# Shaping a minibinder for a DUF2829 protein

The target, a DUF2829 domain-containing protein from Bacilli: MNFGQAIEQLKQGDKVARKGWNGKGMWLVLMPSLYLEEGKVNERTVKHIGRDTPLDCQPYIVMWTAEQKWQPGWLASQSDMLSEDWQVAGD

The starting binder, 68 residues long: QLSREEKRKLAEEMFEKWLKSALKAYSKNNGKSASSLKNSSSYRRLRRLRRAQADIFAKQHIFDDDDQ

Structure prediction before any mutation:
Amino acid sequence: MNFGQAIEQLKQGDKVARKGWNGKGMWLVLMPSLYLEEGKVNERTVKHIGRDTPLDCQPYIVMWTAEQKWQPGWLASQSDMLSEDWQVAGD
Amino acid sequence: QLSREEKRKLAEEMFEKWLKSALKAYSKNNGKSASSLKNSSSYRRLRRLRRAQADIFAKQHIFDDDDQ
């Protein structure tokens, strides 16, 4: 599938990977958006955004790395965006 | 300040919202009704994935370190 189709798979909660990653155990997943009103977030978050600020979390793509790391934030290369070897990754 | 129980309920509400949205998108993309998806392997897969994501988010932004 192309990159646009991979994005649609991410939006429905599936994992995606490129076939060219050759079973290195790497995949992407989309963390959905979330809104937590002020007073609903933990102290760790309040320390950074302030107690009177809601957490308006944008969606973001996470990469599961070949080293089995949860890496928030994935930067698509132009090669990734133009590739047609995207597929749903296994569990 | 939310109590531990209130935090747990908030985290569960977040998970259910995310799961519902994912199932709606899956039903639309695959031409299946929501009722036909329940107890399917696809439902169990999506529920498991969304639960893991919700748990990560709740640990980061809802629960404090001493709520263990």
């Amino acid at each position: 599938m192309n990159f646009g189709q991979a994005i649609e798979q991410l939006k429905q909660g599936d994992k995606v990977a490129r076939k060219g990653w050759n079973g290195k155990g790497m995949w992407l997943v989309l963390m959905p958006s979330l809104y937590l009103e002020e007073g609903k977030v933990n102290e760790r978050t309040v320390k950074h955004i302030g107690r009177d600020t809601p957490l308006d979390c944008q969606p973001y793509i996470v990469m599961w790395t070949a080293e089995q790391k949860w890496q928030p934030g994935w930067l698509a290369s132009q090669s990734d965006m133009l590739s047609e070897d995207w597929q749903v990754a296994g569990d | 300040q939310l109590s531990r129980e209130e935090k747990r309920k908030l985290a569960e509400e977040m998970f259910e919202k995310w799961l519902k949205s994912a199932l709606k998108a899956y039903s639309k993309n695959n031409g299946k009704s929501a009722s036909s998806l329940k107890n399917s392997s696809s439902y169990r897969r999506l529920r498991r994935l969304r639960r893991a994501q919700a748990d990560i988010f709740a640990k980061q932004h809802i629960f404090d370190d001493d709520d263990q």

The site on the target has a hydrophobic middle, including Met31, Leu34, Leu36 and Trp70, between two polar regions. One holds Gln12, Asp14 and Asp91, and the other runs from Lys40 to Thr45. The binder meets this surface with two helices and its terminal loops.

All structures and binding outcomes here are predictions, with no laboratory measurements behind them. Each design is made from, and compared with, the best so far, called the reference. Residues below belong to the binder unless assigned to the target.

## Design 1

What happens with alanine in place of Arg45 and phenylalanine in place of both Leu46 and Leu49?

These second-helix mutations are predicted to diminish binding. Alanine cannot keep Arg45's salt bridges to target Asp14 and Asp91, and the rings may crowd the surface near target Lys15, where Leu49 rests. No reliable bound structure emerges to check either idea.

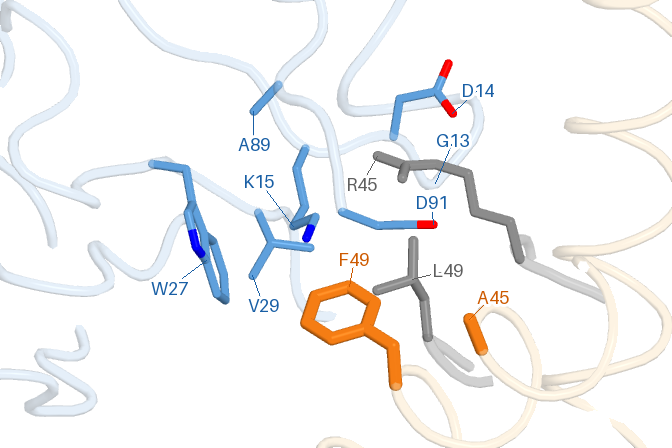
Phenylalanine in place of Leu49 and alanine in place of Arg45 near target Asp14, Lys15 and Asp91, with old side chains gray, new ones orange and target residues blue. Each close-up shows one of several predicted models, with close polar atoms joined by dashes; only those that persist from model to model count as bonds in the text.

## Design 2

How does the binder fare with glutamate in place of Gln1, methionine in place of Leu10 and aspartate in place of Asn30?

It is predicted to bind more weakly, and its placement is uncertain. Gln1 hydrogen-bonds to target Glu43, which could repel a glutamate. In the first helix, Leu10 sits against target Leu36 and Lys40, where flexible methionine may fit less well.

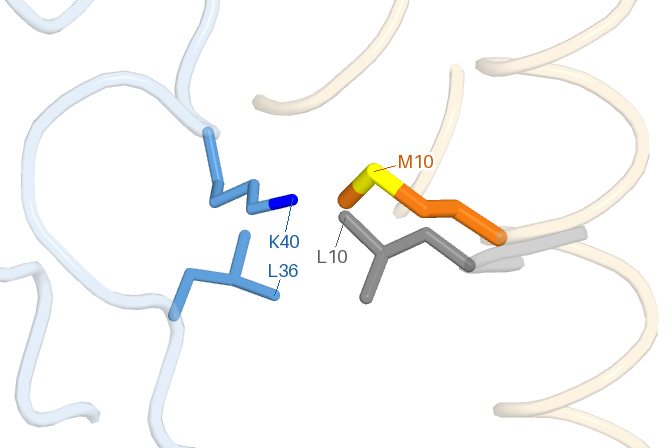
Methionine in place of Leu10, beside target Leu36 and Lys40.

## Design 3

What follows from glutamine in place of Met14, asparagine in place of Leu49 and valine in place of His61?

The combination is expected to enhance affinity and becomes the reference. Asn49 trades packing against target Lys15 for a hydrogen bond to the backbone of target Gly13, plausibly suiting this polar loop. Val61 loses histidine's hydrogen bond to target Thr45 but keeps the backbone bond to target Asn42 and contact with target Leu55. Gln14, like methionine, lies against target Leu34. No single mutation can be credited.

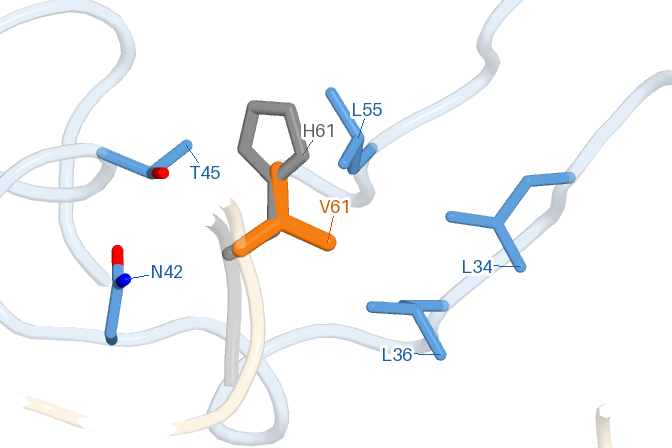
Valine in place of His61, near target Asn42, Thr45 and Leu55.

## Design 4

What is the effect of histidine in place of Trp18, isoleucine in place of Arg45 and tryptophan in place of Phe57?

Predicted affinity is about the same, so the reference stays. His18 still meets target Pro32 but lets go of target Ser33 and Leu34, while Ile45 gives up the salt bridge to target Asp14. Trp57 preserves phenylalanine's packing and adds a hydrogen bond to the backbone of target Pro32, perhaps offsetting those losses.

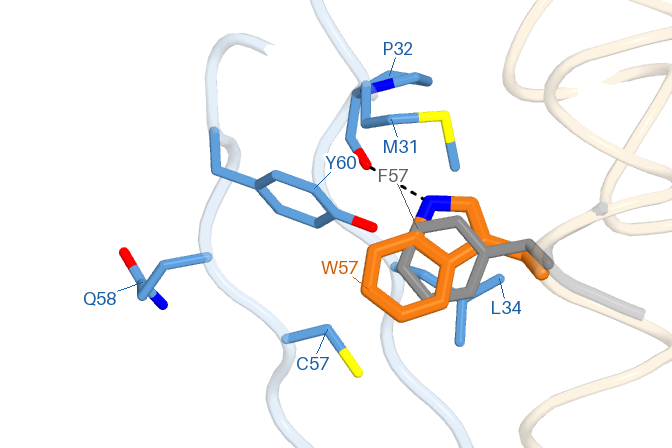
Tryptophan in place of Phe57, among target Met31, Pro32, Leu34, Cys57 and Tyr60.

## Design 5

What comes of isoleucine in place of Leu2, proline in place of Leu10 and aspartate in place of Asn29?

This set is expected to reduce affinity. Positions 2 and 10 both disengage from target Lys40, and position 10 also leaves target Leu36. Proline lacks a backbone amide hydrogen and may distort the first helix. Asp29 retains the hydrogen bond to target Gln12.

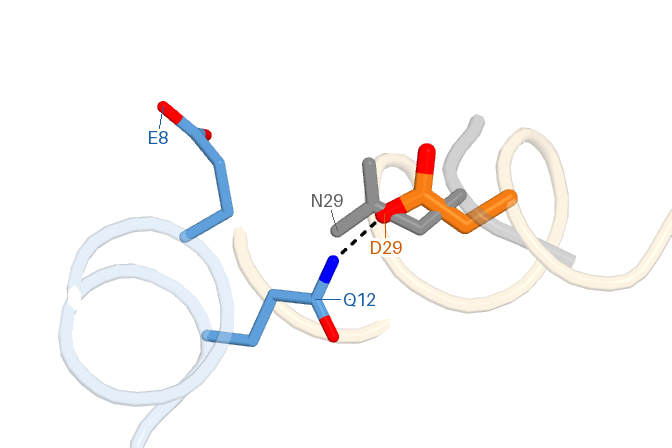
Aspartate in place of Asn29, near target Glu8 and Gln12.

## Design 6

How does binding respond to phenylalanine in place of Leu46 and leucine in place of Phe63?

The design is predicted to bind more weakly. Leu46 only grazes target Gln12, whereas Phe46 presses against it, and Ala25 and Asn29 lose their contacts there. The ring may displace these first-helix residues. Position 63 keeps its backbone hydrogen bond to target Asn42.

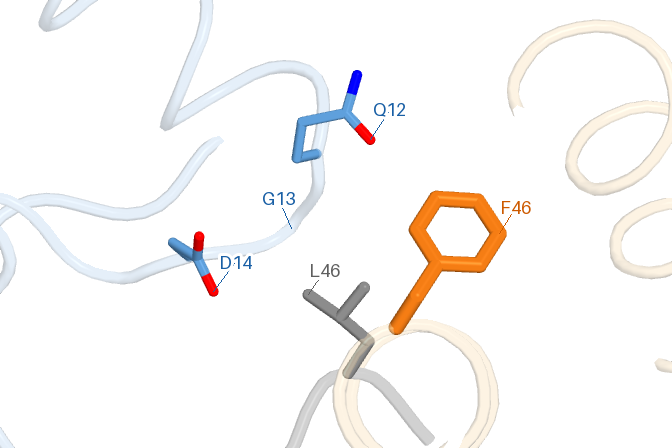
Phenylalanine in place of Leu46, beside target Gln12, Gly13 and Asp14.

## Design 7

What about histidine in place of Arg48 and tryptophan in place of Val61?

Expected affinity is essentially unchanged, and neither mutation is kept. His48 drops the salt bridge to target Asp91. Trp61 retains valine's contacts and also reaches target Leu34 and Thr45, so the end of the second helix appears to have room for bulk.

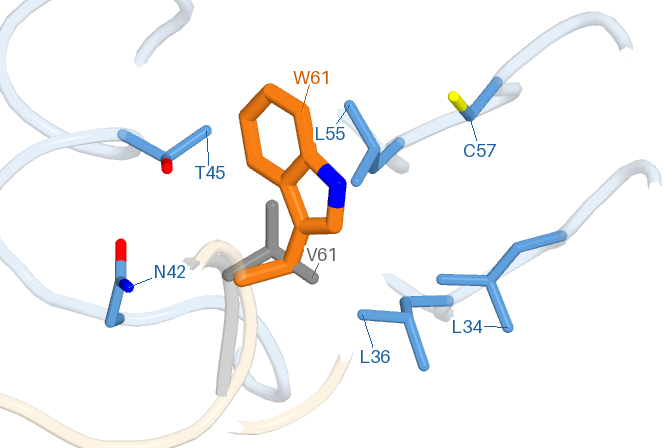
Tryptophan in place of Val61, near target Leu34, Thr45 and Leu55.

## Design 8

What results from tyrosine in place of Arg45, methionine in place of Ile56 and glutamate in place of Phe63?

Together they are predicted to diminish binding sharply, leaving no dependable model of the complex. Tyrosine cannot form a salt bridge with target Asp14, but neither can the isoleucine tolerated in design 4. Disturbing Ile56's fit against target Met31 and Trp70, or adding charge to the acidic tail, may also matter.

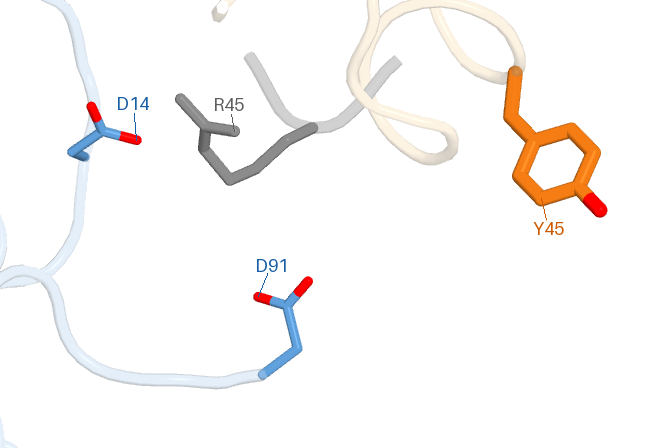
Tyrosine in place of Arg45, overlaid on the reference pose near target Asp14 and Asp91.

## Design 9

What happens with alanine in place of both Leu10 and Phe57?

The binder is predicted to bind far more weakly and cannot be placed reliably. A methyl group probably cannot replace Leu10 against target Leu36 and Lys40, or Phe57 against target Met31, Leu34, Cys57 and Tyr60.

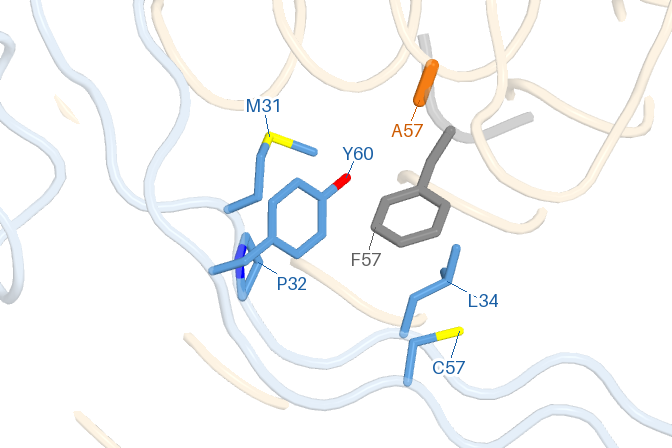
Alanine in place of Phe57, with target Met31, Leu34, Cys57 and Tyr60.

## Design 10

What is the effect of arginine in place of Tyr26 and leucine in place of Gln53?

The pair is predicted to boost binding and joins the reference. Leu53 gives up glutamine's hydrogen bond to the backbone of target Leu30 but extends its packing from target Met31 to target Val29 and Trp70, a nonpolar patch that should suit leucine. Arg26 adds a hydrogen bond to the backbone of target Gln12 and takes over Arg45's salt bridge to target Asp14. Either mutation, or both, may be responsible.

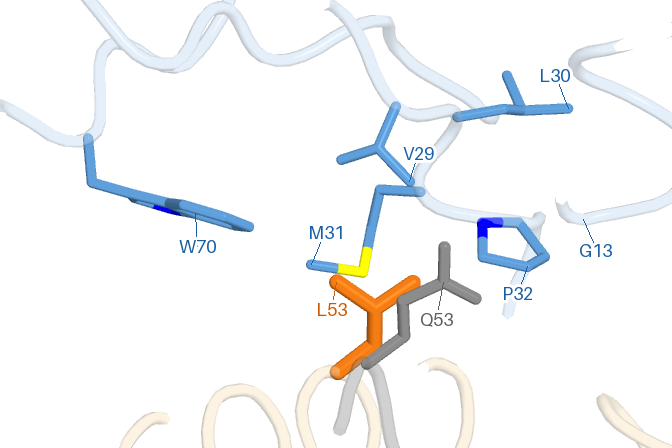
Leucine in place of Gln53, among target Val29, Met31 and Trp70.

## Design 11

What follows from lysine in place of Trp18 and glutamine in place of Arg26?

These first-helix mutations are expected to reduce affinity. Lys18 preserves tryptophan's contacts except with target Met31. Gln26 still touches target Gln12 but lacks the hydrogen bond to its backbone and the salt bridge to target Asp14. Losses at both positions could contribute.

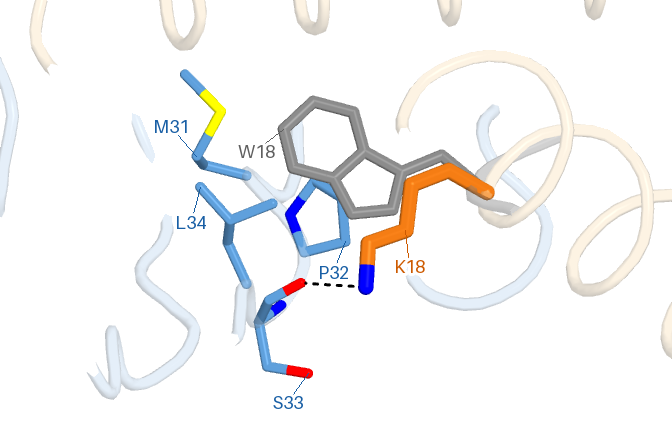
Lysine in place of Trp18, along target Met31, Pro32, Ser33 and Leu34.

## Design 12

How does the binder fare with glutamate in place of Phe57, tyrosine in place of Lys59 and asparagine in place of Asp64?

It is predicted to bind much more weakly, with no trustworthy bound arrangement. Phe57 lies against target Leu34 and Leu36, where burying a charge is probably costly. Lys59 bonds to target Arg44 through its backbone, and Asp64 contacts target Asn42 and Glu43, roles their replacements might preserve.

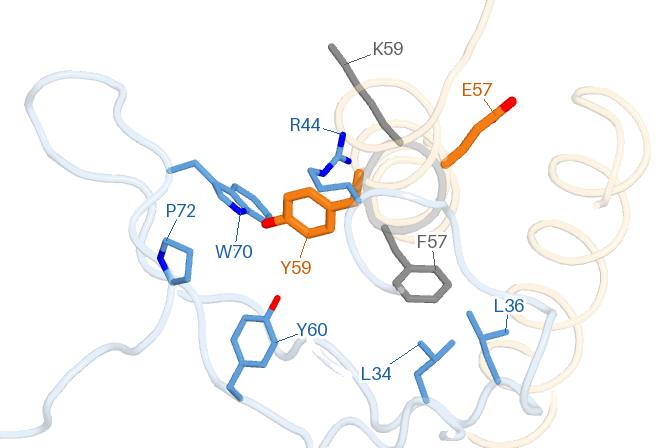
Glutamate in place of Phe57 and tyrosine in place of Lys59, overlaid on the reference pose near target Leu34, Leu36 and Arg44.

## Design 13

What comes of methionine in place of Phe57, alanine in place of Val61 and leucine in place of Asp65?

The set is expected to reduce affinity greatly. The new contacts are uncertain, but methionine lacks Phe57's flat ring, alanine offers less surface to target Leu55, and leucine cannot keep Asp65's salt bridge to target Arg44.

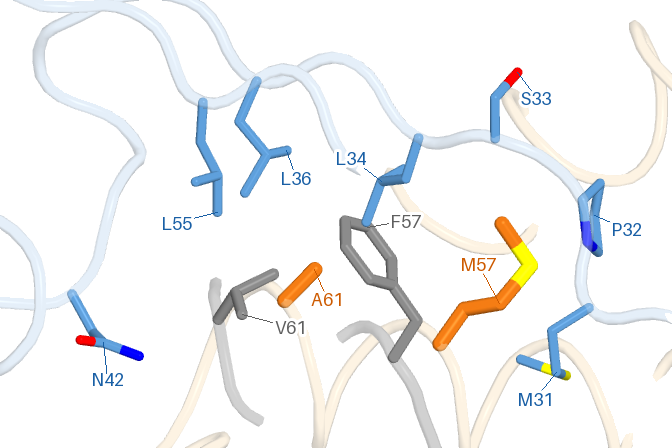
Alanine in place of Val61 and methionine in place of Phe57, near target Leu34, Leu36 and Leu55.

## Design 14

What about arginine in place of both Leu2 and Leu53, with tryptophan in place of Asp65?

This is predicted to diminish binding severely, and no convincing complex emerges. Arg53 would bring charge among target Val29, Met31 and Trp70, Arg2 could repel target Lys40, and Trp65 forfeits the salt bridge to target Arg44.

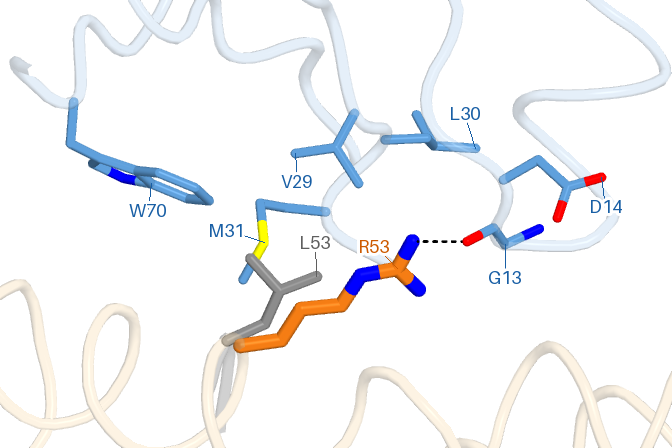
Arginine in place of Leu53, with target Val29, Met31 and Trp70.

## Design 15

How does binding respond to tyrosine in place of both Leu2 and Ile62?

The design is predicted to bind far more weakly. Tyr2 still meets target Lys40 and Tyr62 target Leu36, but Leu10 loses target Leu36, and Asn49 loses a hydrogen bond to target Asp91. Crowding is possible, though these contacts do not explain so large a drop.

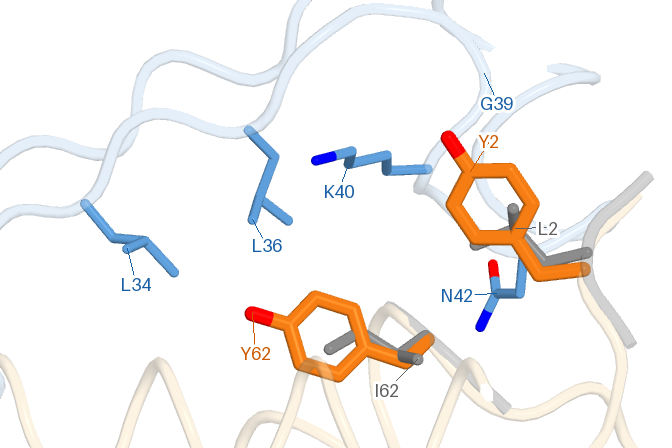
Tyrosine in place of Ile62 and Leu2, beside target Leu36 and Lys40.

## Design 16

What results from aspartate in place of Leu46, glutamate in place of Val61 and leucine in place of Asp65?

These mutations are expected to reduce affinity steeply, leaving the binder's position unresolved. Asp46 would sit by target Gly13, near the like charge of target Asp14. Glu61 would face nonpolar target Leu55, and Leu65 offers no charge to pair with target Arg44.

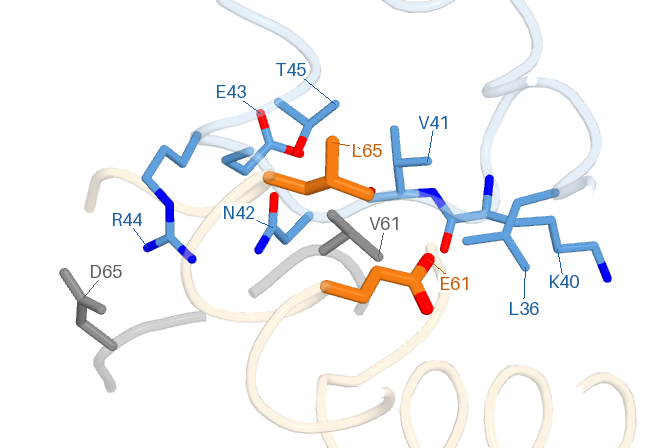
Glutamate in place of Val61 and leucine in place of Asp65, overlaid on the reference pose near target Asn42 and Arg44.

## Design 17

What happens with tyrosine in place of Arg26, lysine in place of Ser42 and valine in place of Leu46?

The binder is predicted to bind far more tightly and becomes the reference. Ser42, in the second helix, has no lasting contact, whereas Lys42 hydrogen-bonds to target Gln9 and Gln12 and forms a salt bridge with target Asp14. Val46 rests against target Gln12 as well as target Gly13. The restored Tyr26 keeps only the packing against target Gln12, while Arg45 regains target Asp14. Lysine's reach and charge offer a plausible explanation, although its effect is not isolated.

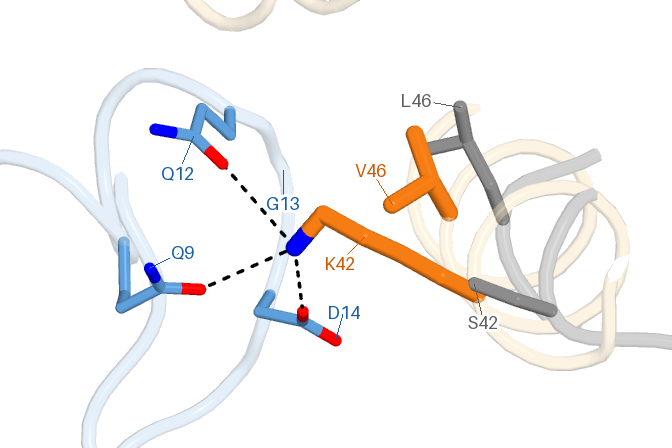
Valine in place of Leu46 and lysine in place of Ser42, near target Gln9, Gln12, Gly13 and Asp14.

## Design 18

What follows from glutamate in place of both Ala22 and Arg45, with leucine in place of Ile62?

The combination is predicted to diminish binding greatly, and its bound geometry is unclear. Glu45 would repel target Asp14, Glu22 may crowd target Gln12, and leucine's different branching may alter the fit against target Leu36.

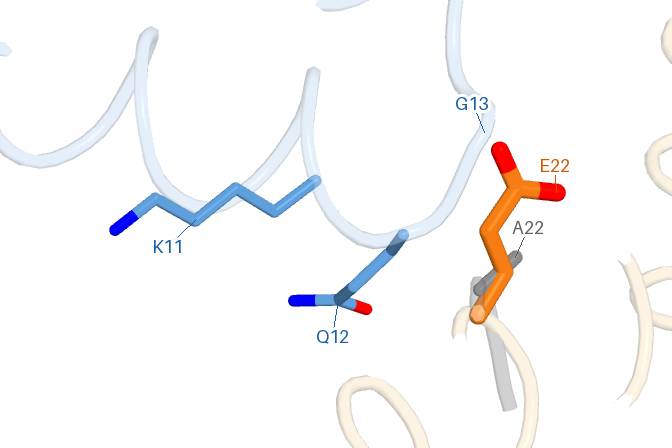
Glutamate in place of Ala22, beside target Lys11, Gln12 and Gly13.

## What the target wants

The best overall is design 17: QLSREEKRKLAEEQFEKWLKSALKAYSKNNGKSASSLKNSSKYRRVRRNRRALADIFAKQVIFDDDDQ

It is predicted to bind far more tightly than the starting binder, carrying forward Gln14, Lys42, Val46, Asn49, Leu53 and Val61.

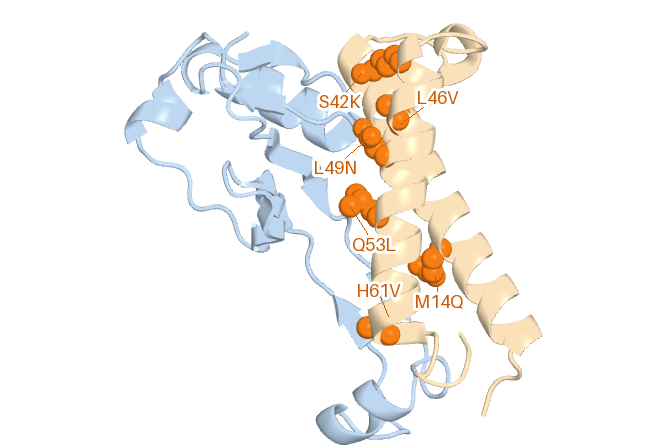
The whole final complex, with the target pale blue, the binder pale orange and side chains that differ from the start as orange spheres.

Because the mutations come in groups, preferences at individual positions are inferences. Over the hydrophobic middle, the predictions favor leucine at 53 and an aromatic ring at 57, supported by Leu10, Trp18, Ile56 and Ile62. Position 61 accepts valine or tryptophan, both preserving the backbone bond to target Asn42.

Around target Gln12 and Asp14, they favor positive charge and hydrogen bonding, supplied by Lys42, Arg45 and Asn49, with compact valine at 46. The salt bridges of Arg45 and Arg48 each appear dispensable when contacts grow elsewhere. In the other polar region, they favor Leu2 against target Lys40 and acidic Asp65 opposite target Arg44.

The predictions disfavor arginine at 53, acids at 45, 46, 57 or 61, aromatic bulk at 46 or 62, alanine at 10, 57 or 61, and proline at 10.